# Side-chain changes in a minibinder against an HTH cro/C1-type domain-containing protein

A leucine at the very end of the target chain offered both a hydrophobic side chain and backbone oxygens, beside a short strand and a helix. The target was an HTH cro/C1-type domain-containing protein, and the binder an 84-residue minibinder.

Target sequence: MNVPTDIQIINDAEGNPAFVVIPYSQYVAQKLEPELIPHEVVSRIVNGATPIRAWREHLNLTQDDVAKRLGISQPAFAQQESVAKPRRATREKIAAAFGIHADQLEL

Starting design: MSRYVLREIRIFIKNVHASGVNEGPVPYRHIRRVYRAYREGGLSAEEFDALSKQAAAELVAEGVITPEEGDFYAILLRIIVASQ

A model of the two together, with the target as the first chain:
């Protein structure tokens, strides 16, 4: 069954996003995730992955998937992913592409 | 001071171990707390790493965690300090 994670967005009269429609279970999960780090992510980091790579792999995203979301080339993303201590601005952009909070990439 | 930081590291390991039994997720509040203790203790990253290894070794000797878990937590603590 192809149940996409796509979010339905309802625009206002000016064409700006006004509302988002998501499954309630997804909403609840998003509220809980900012306070927790999945064990898989922690384990990947302990074993040498950068935080960005650990999260990307946990989310089952390819480097190309993330690069497309960010509007950059896959090699450019791969270089950003390899940085052990990304800058705040980079964390914010990548966290948005992952659908997580930037604070979750500070580990 | 070192005793304060050592105690906070031991608390961190116990809290994360309790959360991580059966591979449960790690609450961010524990990370914030131990990082605050590091900053307040005025230690270098190297001194903190030494205390982290000491704390893990103590908890292994006490039977609270296995040696493998101790290694895991010591590495995690080093990463927390390096990443902030």
């Amino acid at each position: 069954m192809n149940v996409p994670t796509d979010i339905q967005i309802i625009n206002d009269a000016e064409g700006n996003p006004a509302f988002v429609v998501i499954p309630y279970s997804q909403y609840v999960a998003q509220k809980l995730e900012p306070e927790l780090i999945p064990h898989e992510v922690v384990s990947r980091i302990v074993n040498g992955a950068t935080p960005i790579r650990a999260w990307r792999e946990h989310l089952n995203l390819t480097q190309d998937d993330v690069a497309k979301r960010l509007g950059i080339s896959q090699p450019a993303f791969a270089q950003q992913e390899s940085v052990a201590k990304p800058r705040r601005a980079t964390r914010e952009k990548i966290a948005a592409a992952f659908g997580i909070h930037a604070d979750q990439l500070e580990l | 001071m070192s005793r304060y930081v050592l105690r906070e590291i031991r608390i961190f390991i116990k809290n994360v171990h309790a959360s991580g039994v059966n591979e449960g997720p790690v609450p961010y509040r524990h990370i914030r707390r131990v990082y605050r203790a590091y900053r307040e203790g005025g230690l270098s990253a190297e001194e903190f790493d030494a205390l982290s290894k000491q704390a893990a070794a103590e908890l292994v000797a006490e039977g609270v965690i296995t040696p493998e878990e101790g290694d895991f937590y010591a590495i995690l603590l080093r990463i927390i300090v390096a990443s902030q």

Every structure and effect on binding described here came from computation, and none from experiment. Each step changed the current lead, initially the starting design.

1. I75Y replaced a helix 4 isoleucine that rested against target V46. With the change introduced, predicted affinity fell sharply, and the starting design was retained. The variant could not be placed reliably on the target, so any explanation is tentative, but a rigid ring may have fitted poorly here.

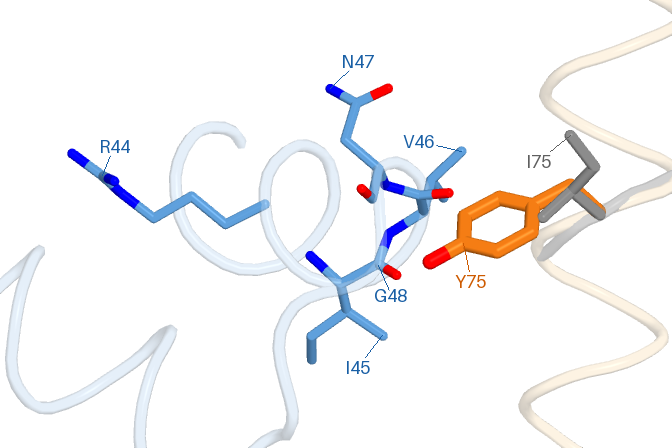
I75Y laid onto the earlier design's pose near target R44 to G48, with the old side chain gray, the new one orange and target residues blue. Dashes in these pictures mark polar contacts in a single prediction; some don't hold up in repeat predictions, and the text doesn't count them.

2. I79L altered a helix 4 residue in contact with target I45. Modelled in complex, the variant seemed no different as a binder and was not kept. Leucine still met I45, apparently an equivalent hydrophobic partner, and a new hydrogen bond from the binder's A82 backbone to target K85 brought no evident benefit.

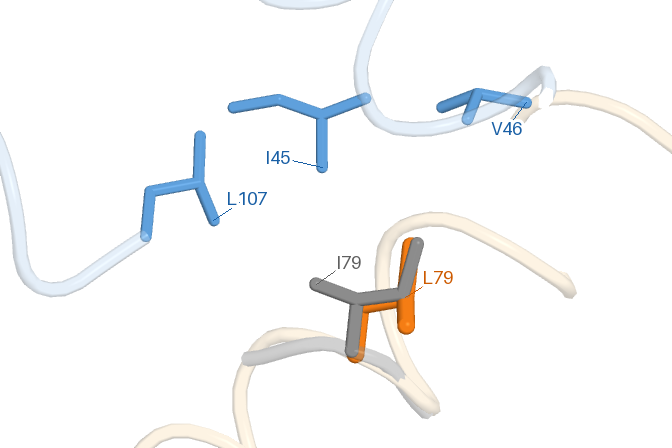
I79L with target I45, V46 and L107.

3. Y28R replaced a helix 2 tyrosine that lay against target E35 and I37 and shared a backbone hydrogen bond with E35. Binding was predicted to be far better, and the variant became the current lead. Arginine kept those contacts and also reached target D103, hydrogen-bonding to its backbone, while binder Q84 gained a bond to the target L107 backbone. A long, positively charged donor probably suited this acidic region.

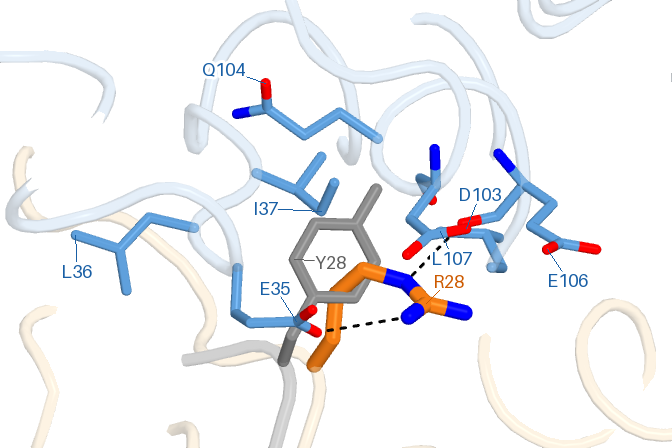
Y28R with target residues including E35, I37, D103 and L107.

4. Y35K changed a helix 2 tyrosine that had no consistent contact with the target. Computed binding improved on the current lead, and the change was carried forward. The lysine hydrogen-bonded to the backbone of target L107, plausibly because its amine complemented the oxygens at the chain end. Binder I80 and S83 also gained contact with L107, while binder Q84 lost its bond there.

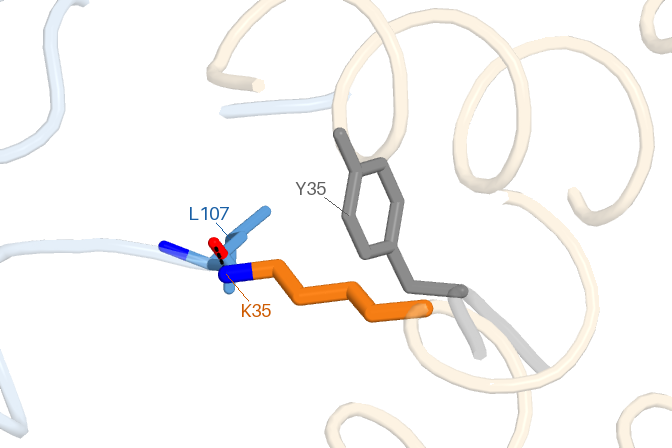
Y35K with target L107.

5. A82L enlarged a helix 4 alanine whose backbone hydrogen-bonded to target K85. Predicted binding stayed put, and alanine was retained. The leucine only grazed K85, suggesting that its added hydrophobic surface found little to cover.

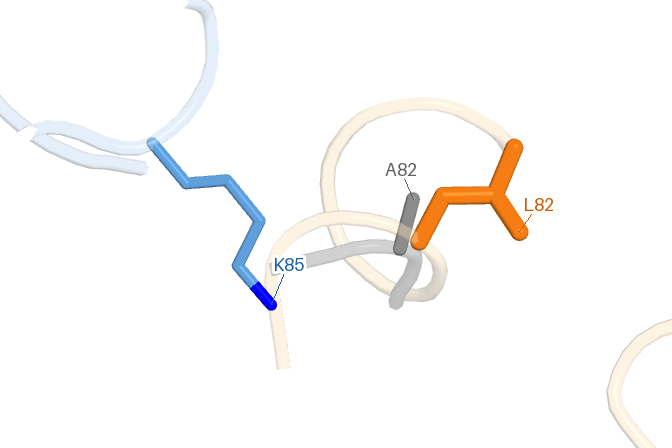
A82L with target K85.

6. E23R reversed the charge of a helix 1 glutamate lying against target H39. For this variant, binding was expected to persist unchanged, and the current lead stood. Arginine made only marginal contact with H39, so the original contact had probably contributed little.

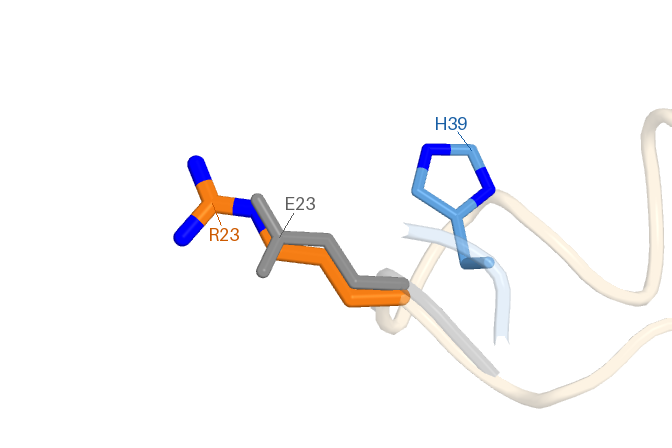
E23R with target H39.

7. E23H replaced the same glutamate beside target H39. With histidine introduced, modelled affinity held steady, and the change was set aside. Histidine also scarcely reached H39, consistent with a position largely indifferent to charge.

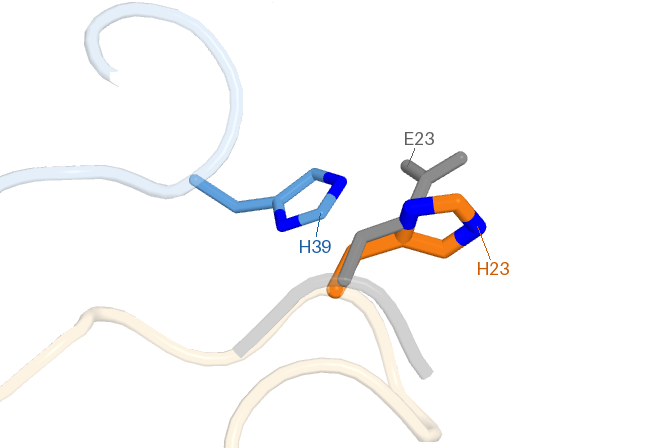
E23H with target H39.

8. P25V replaced a proline in the binder's strand that sat against target L36. In the model, the variant appeared to be a stronger binder, and it became the current lead. Valine kept the L36 contact, binder G24 gained a backbone-to-backbone hydrogen bond with target H39, and binder V26 and F72 also met H39, although binder I80 left target L107. Removing the proline ring may have freed the strand to pair further along the target.

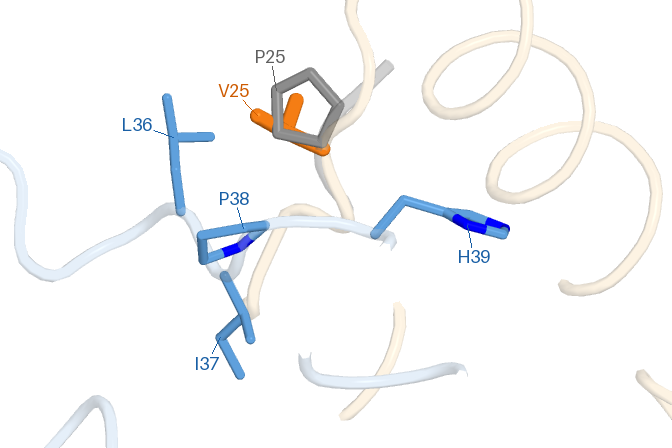
P25V with target L36, I37, P38 and H39.

9. V26A shortened a strand residue that touched target H39 and V42 and paired through its backbone with target I37. Binding was predicted to be comparable, and valine stayed. Alanine kept only the backbone hydrogen bond, while binder F72 met target V42 and binder I80 met target L107. Either the backbone bond mattered most or these contacts compensated.

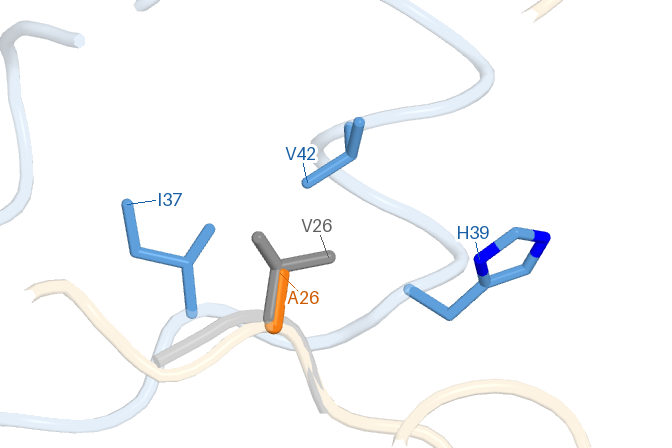
V26A with target I37, H39 and V42.

10. I31L altered a helix 2 isoleucine that leaned on target L107. Computed binding was unchanged relative to the current lead, which was retained. Leucine preserved the contact, and binder R28 gained a salt bridge with target E35. Either isomer seemed able to cover the terminal leucine.

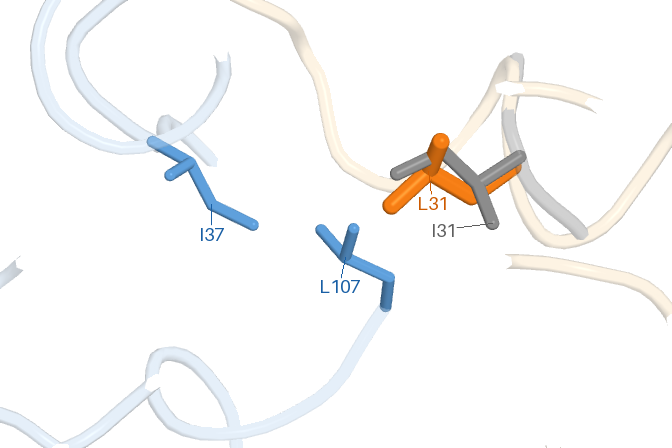
I31L with target I37 and L107.

11. V25L lengthened the strand residue resting on target L36. Making this change left predicted binding where it was, and valine was kept. Leucine also lay against L36, supporting the idea that the earlier gain owed more to losing proline than to the shape of valine.

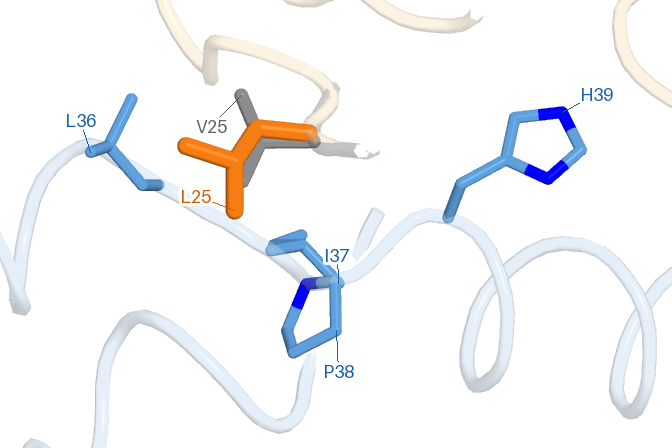
V25L with target L36, I37, P38 and H39.

12. A82Q replaced the helix 4 alanine, which in the current lead only brushed target K85. Modelled binding remained about the same, and the change was not adopted. A hydrogen bond to K85 returned, but it came from the binder's backbone, so the glutamine side chain probably added little.

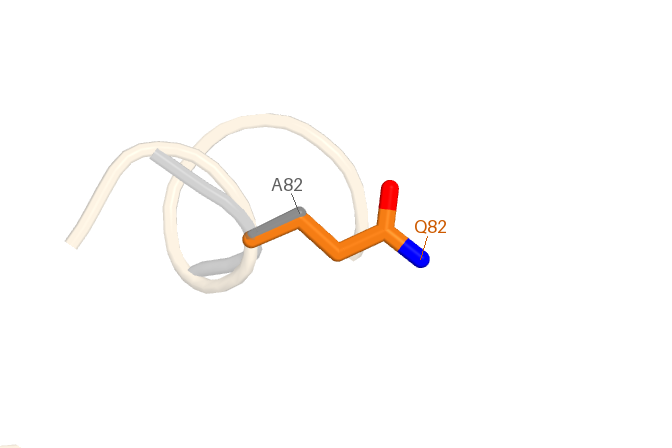
A82Q, with no target residue close enough to be drawn.

13. I75M exchanged the helix 4 isoleucine on target V46 for methionine. With this change, predicted affinity held level, and isoleucine remained. Methionine maintained the V46 contact, which binder I79 now shared. A flexible chain apparently served as well as a branched one.

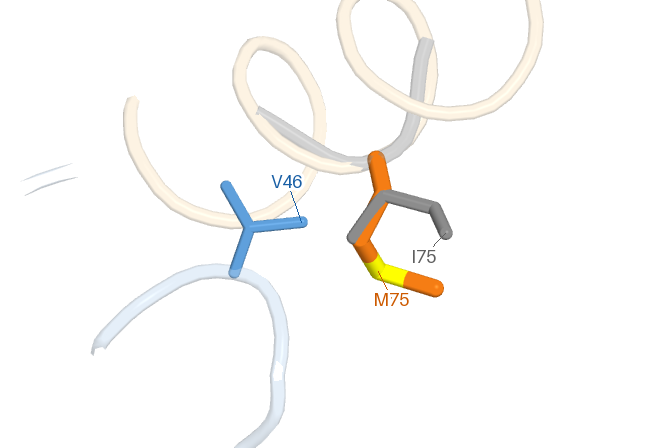
I75M with target V46.

14. I75W put tryptophan in place of the same isoleucine against target V46. The modelled variant seemed a weaker binder and was dropped. Tryptophan touched V46 and hydrogen-bonded to its backbone, binder I79 also reached V46, and binder R28 formed a salt bridge with target E35. These gains did not explain the decline, although the tyrosine result likewise suggested that aromatic rings were awkward here.

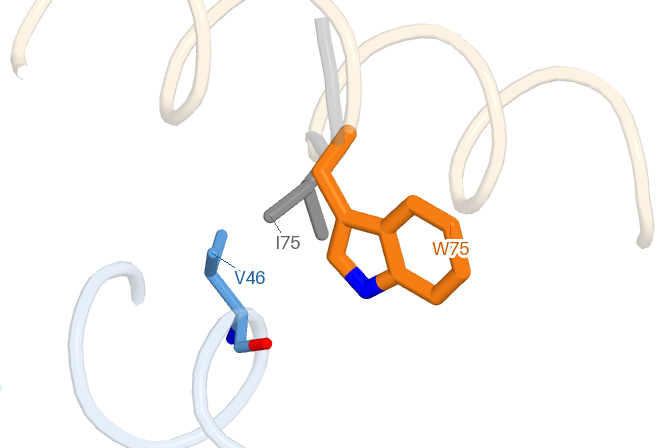
I75W with target V46.

15. I75K introduced a charge where isoleucine met target V46. Binding was expected to be comparable, and the current lead was kept. Lysine lay against V46, as did binder I79. Its flexible hydrocarbon stem probably acted like methionine, leaving the amine free to face solvent.

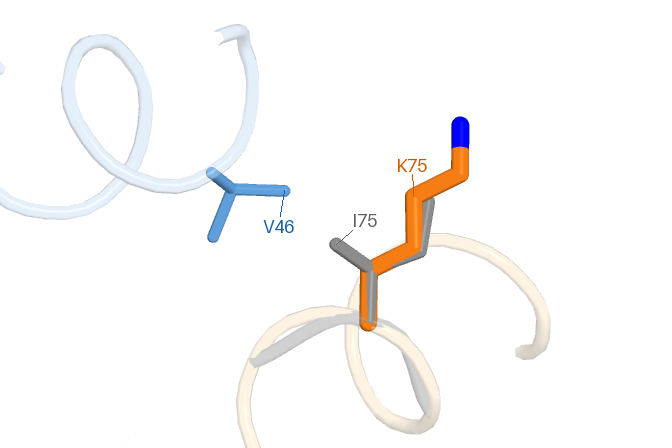
I75K with target V46.

16. R28A truncated the helix 2 arginine that contacted target E35, I37 and D103. Computed binding weakened relative to the current lead, and arginine was retained. Alanine kept its packing and backbone bond with E35 but lost I37 and D103. Among other shifts, binder K35 lost its bond to target L107, and binder R29 traded a backbone bond to target E35 for a salt bridge with target E33. The reach of arginine therefore seemed important.

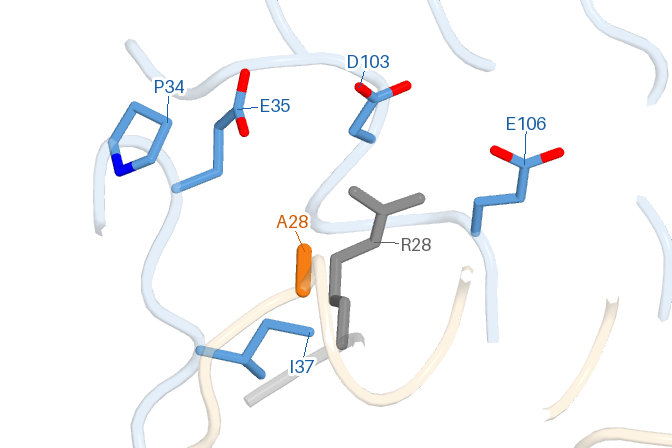
R28A with target P34, E35, I37, D103 and E106.

17. L76Q placed an amide where a helix 4 leucine nestled against target V42 and V46. For this variant, predicted binding deteriorated greatly, and the change was rejected. No dependable bound arrangement emerged, so contacts could not be assessed. Burying a polar group against these valines was probably costly.

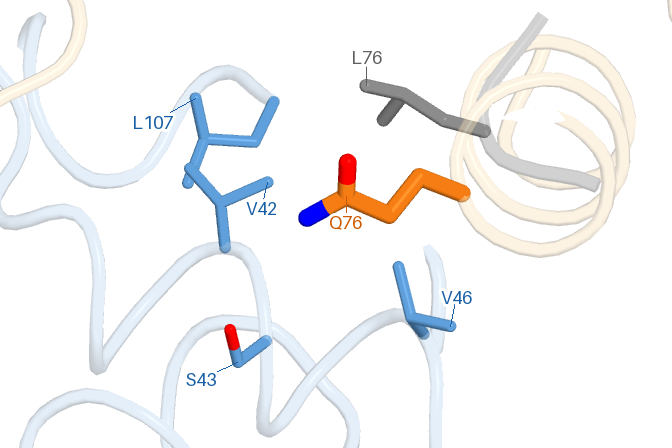
L76Q with target V42, S43, V46 and L107.

The best design overall was Y28R/Y35K/P25V. It was predicted to bind far better than the starting design, and its interface was modelled with confidence.

Final design: MSRYVLREIRIFIKNVHASGVNEGVVPRRHIRRVKRAYREGGLSAEEFDALSKQAAAELVAEGVITPEEGDFYAILLRIIVASQ

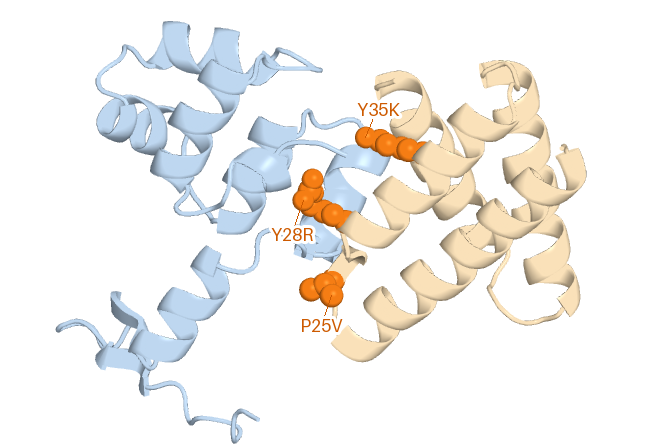
The final complex, with the target pale blue, the binder pale orange and the side chains changed by Y28R/Y35K/P25V as orange spheres.

The predictions favored a binder whose backbone paired with target E35, I37 and H39 through positions 28, 26 and 24. Along this stretch, valine or leucine was preferred to proline at binder position 25, over target L36, while position 26 accepted valine or alanine. On helix 2, they favored long, positively charged donors: R28 reaching the backbone of target D103, and K35 that of target L107. Beside these, isoleucine or leucine at position 31 covered L107, and binder R32, which was not varied, formed a salt bridge with target E35.

On helix 4, the predictions favored hydrocarbon contact with target V42, I45 and V46, supplied by leucine at position 76, isoleucine or leucine at 79, and isoleucine, methionine or lysine at 75. Binder positions 23 and 82 were indifferent to the changes tried. The choices to avoid, as modelled, were tyrosine or tryptophan at 75, glutamine at 76, and alanine or tyrosine in place of arginine at 28.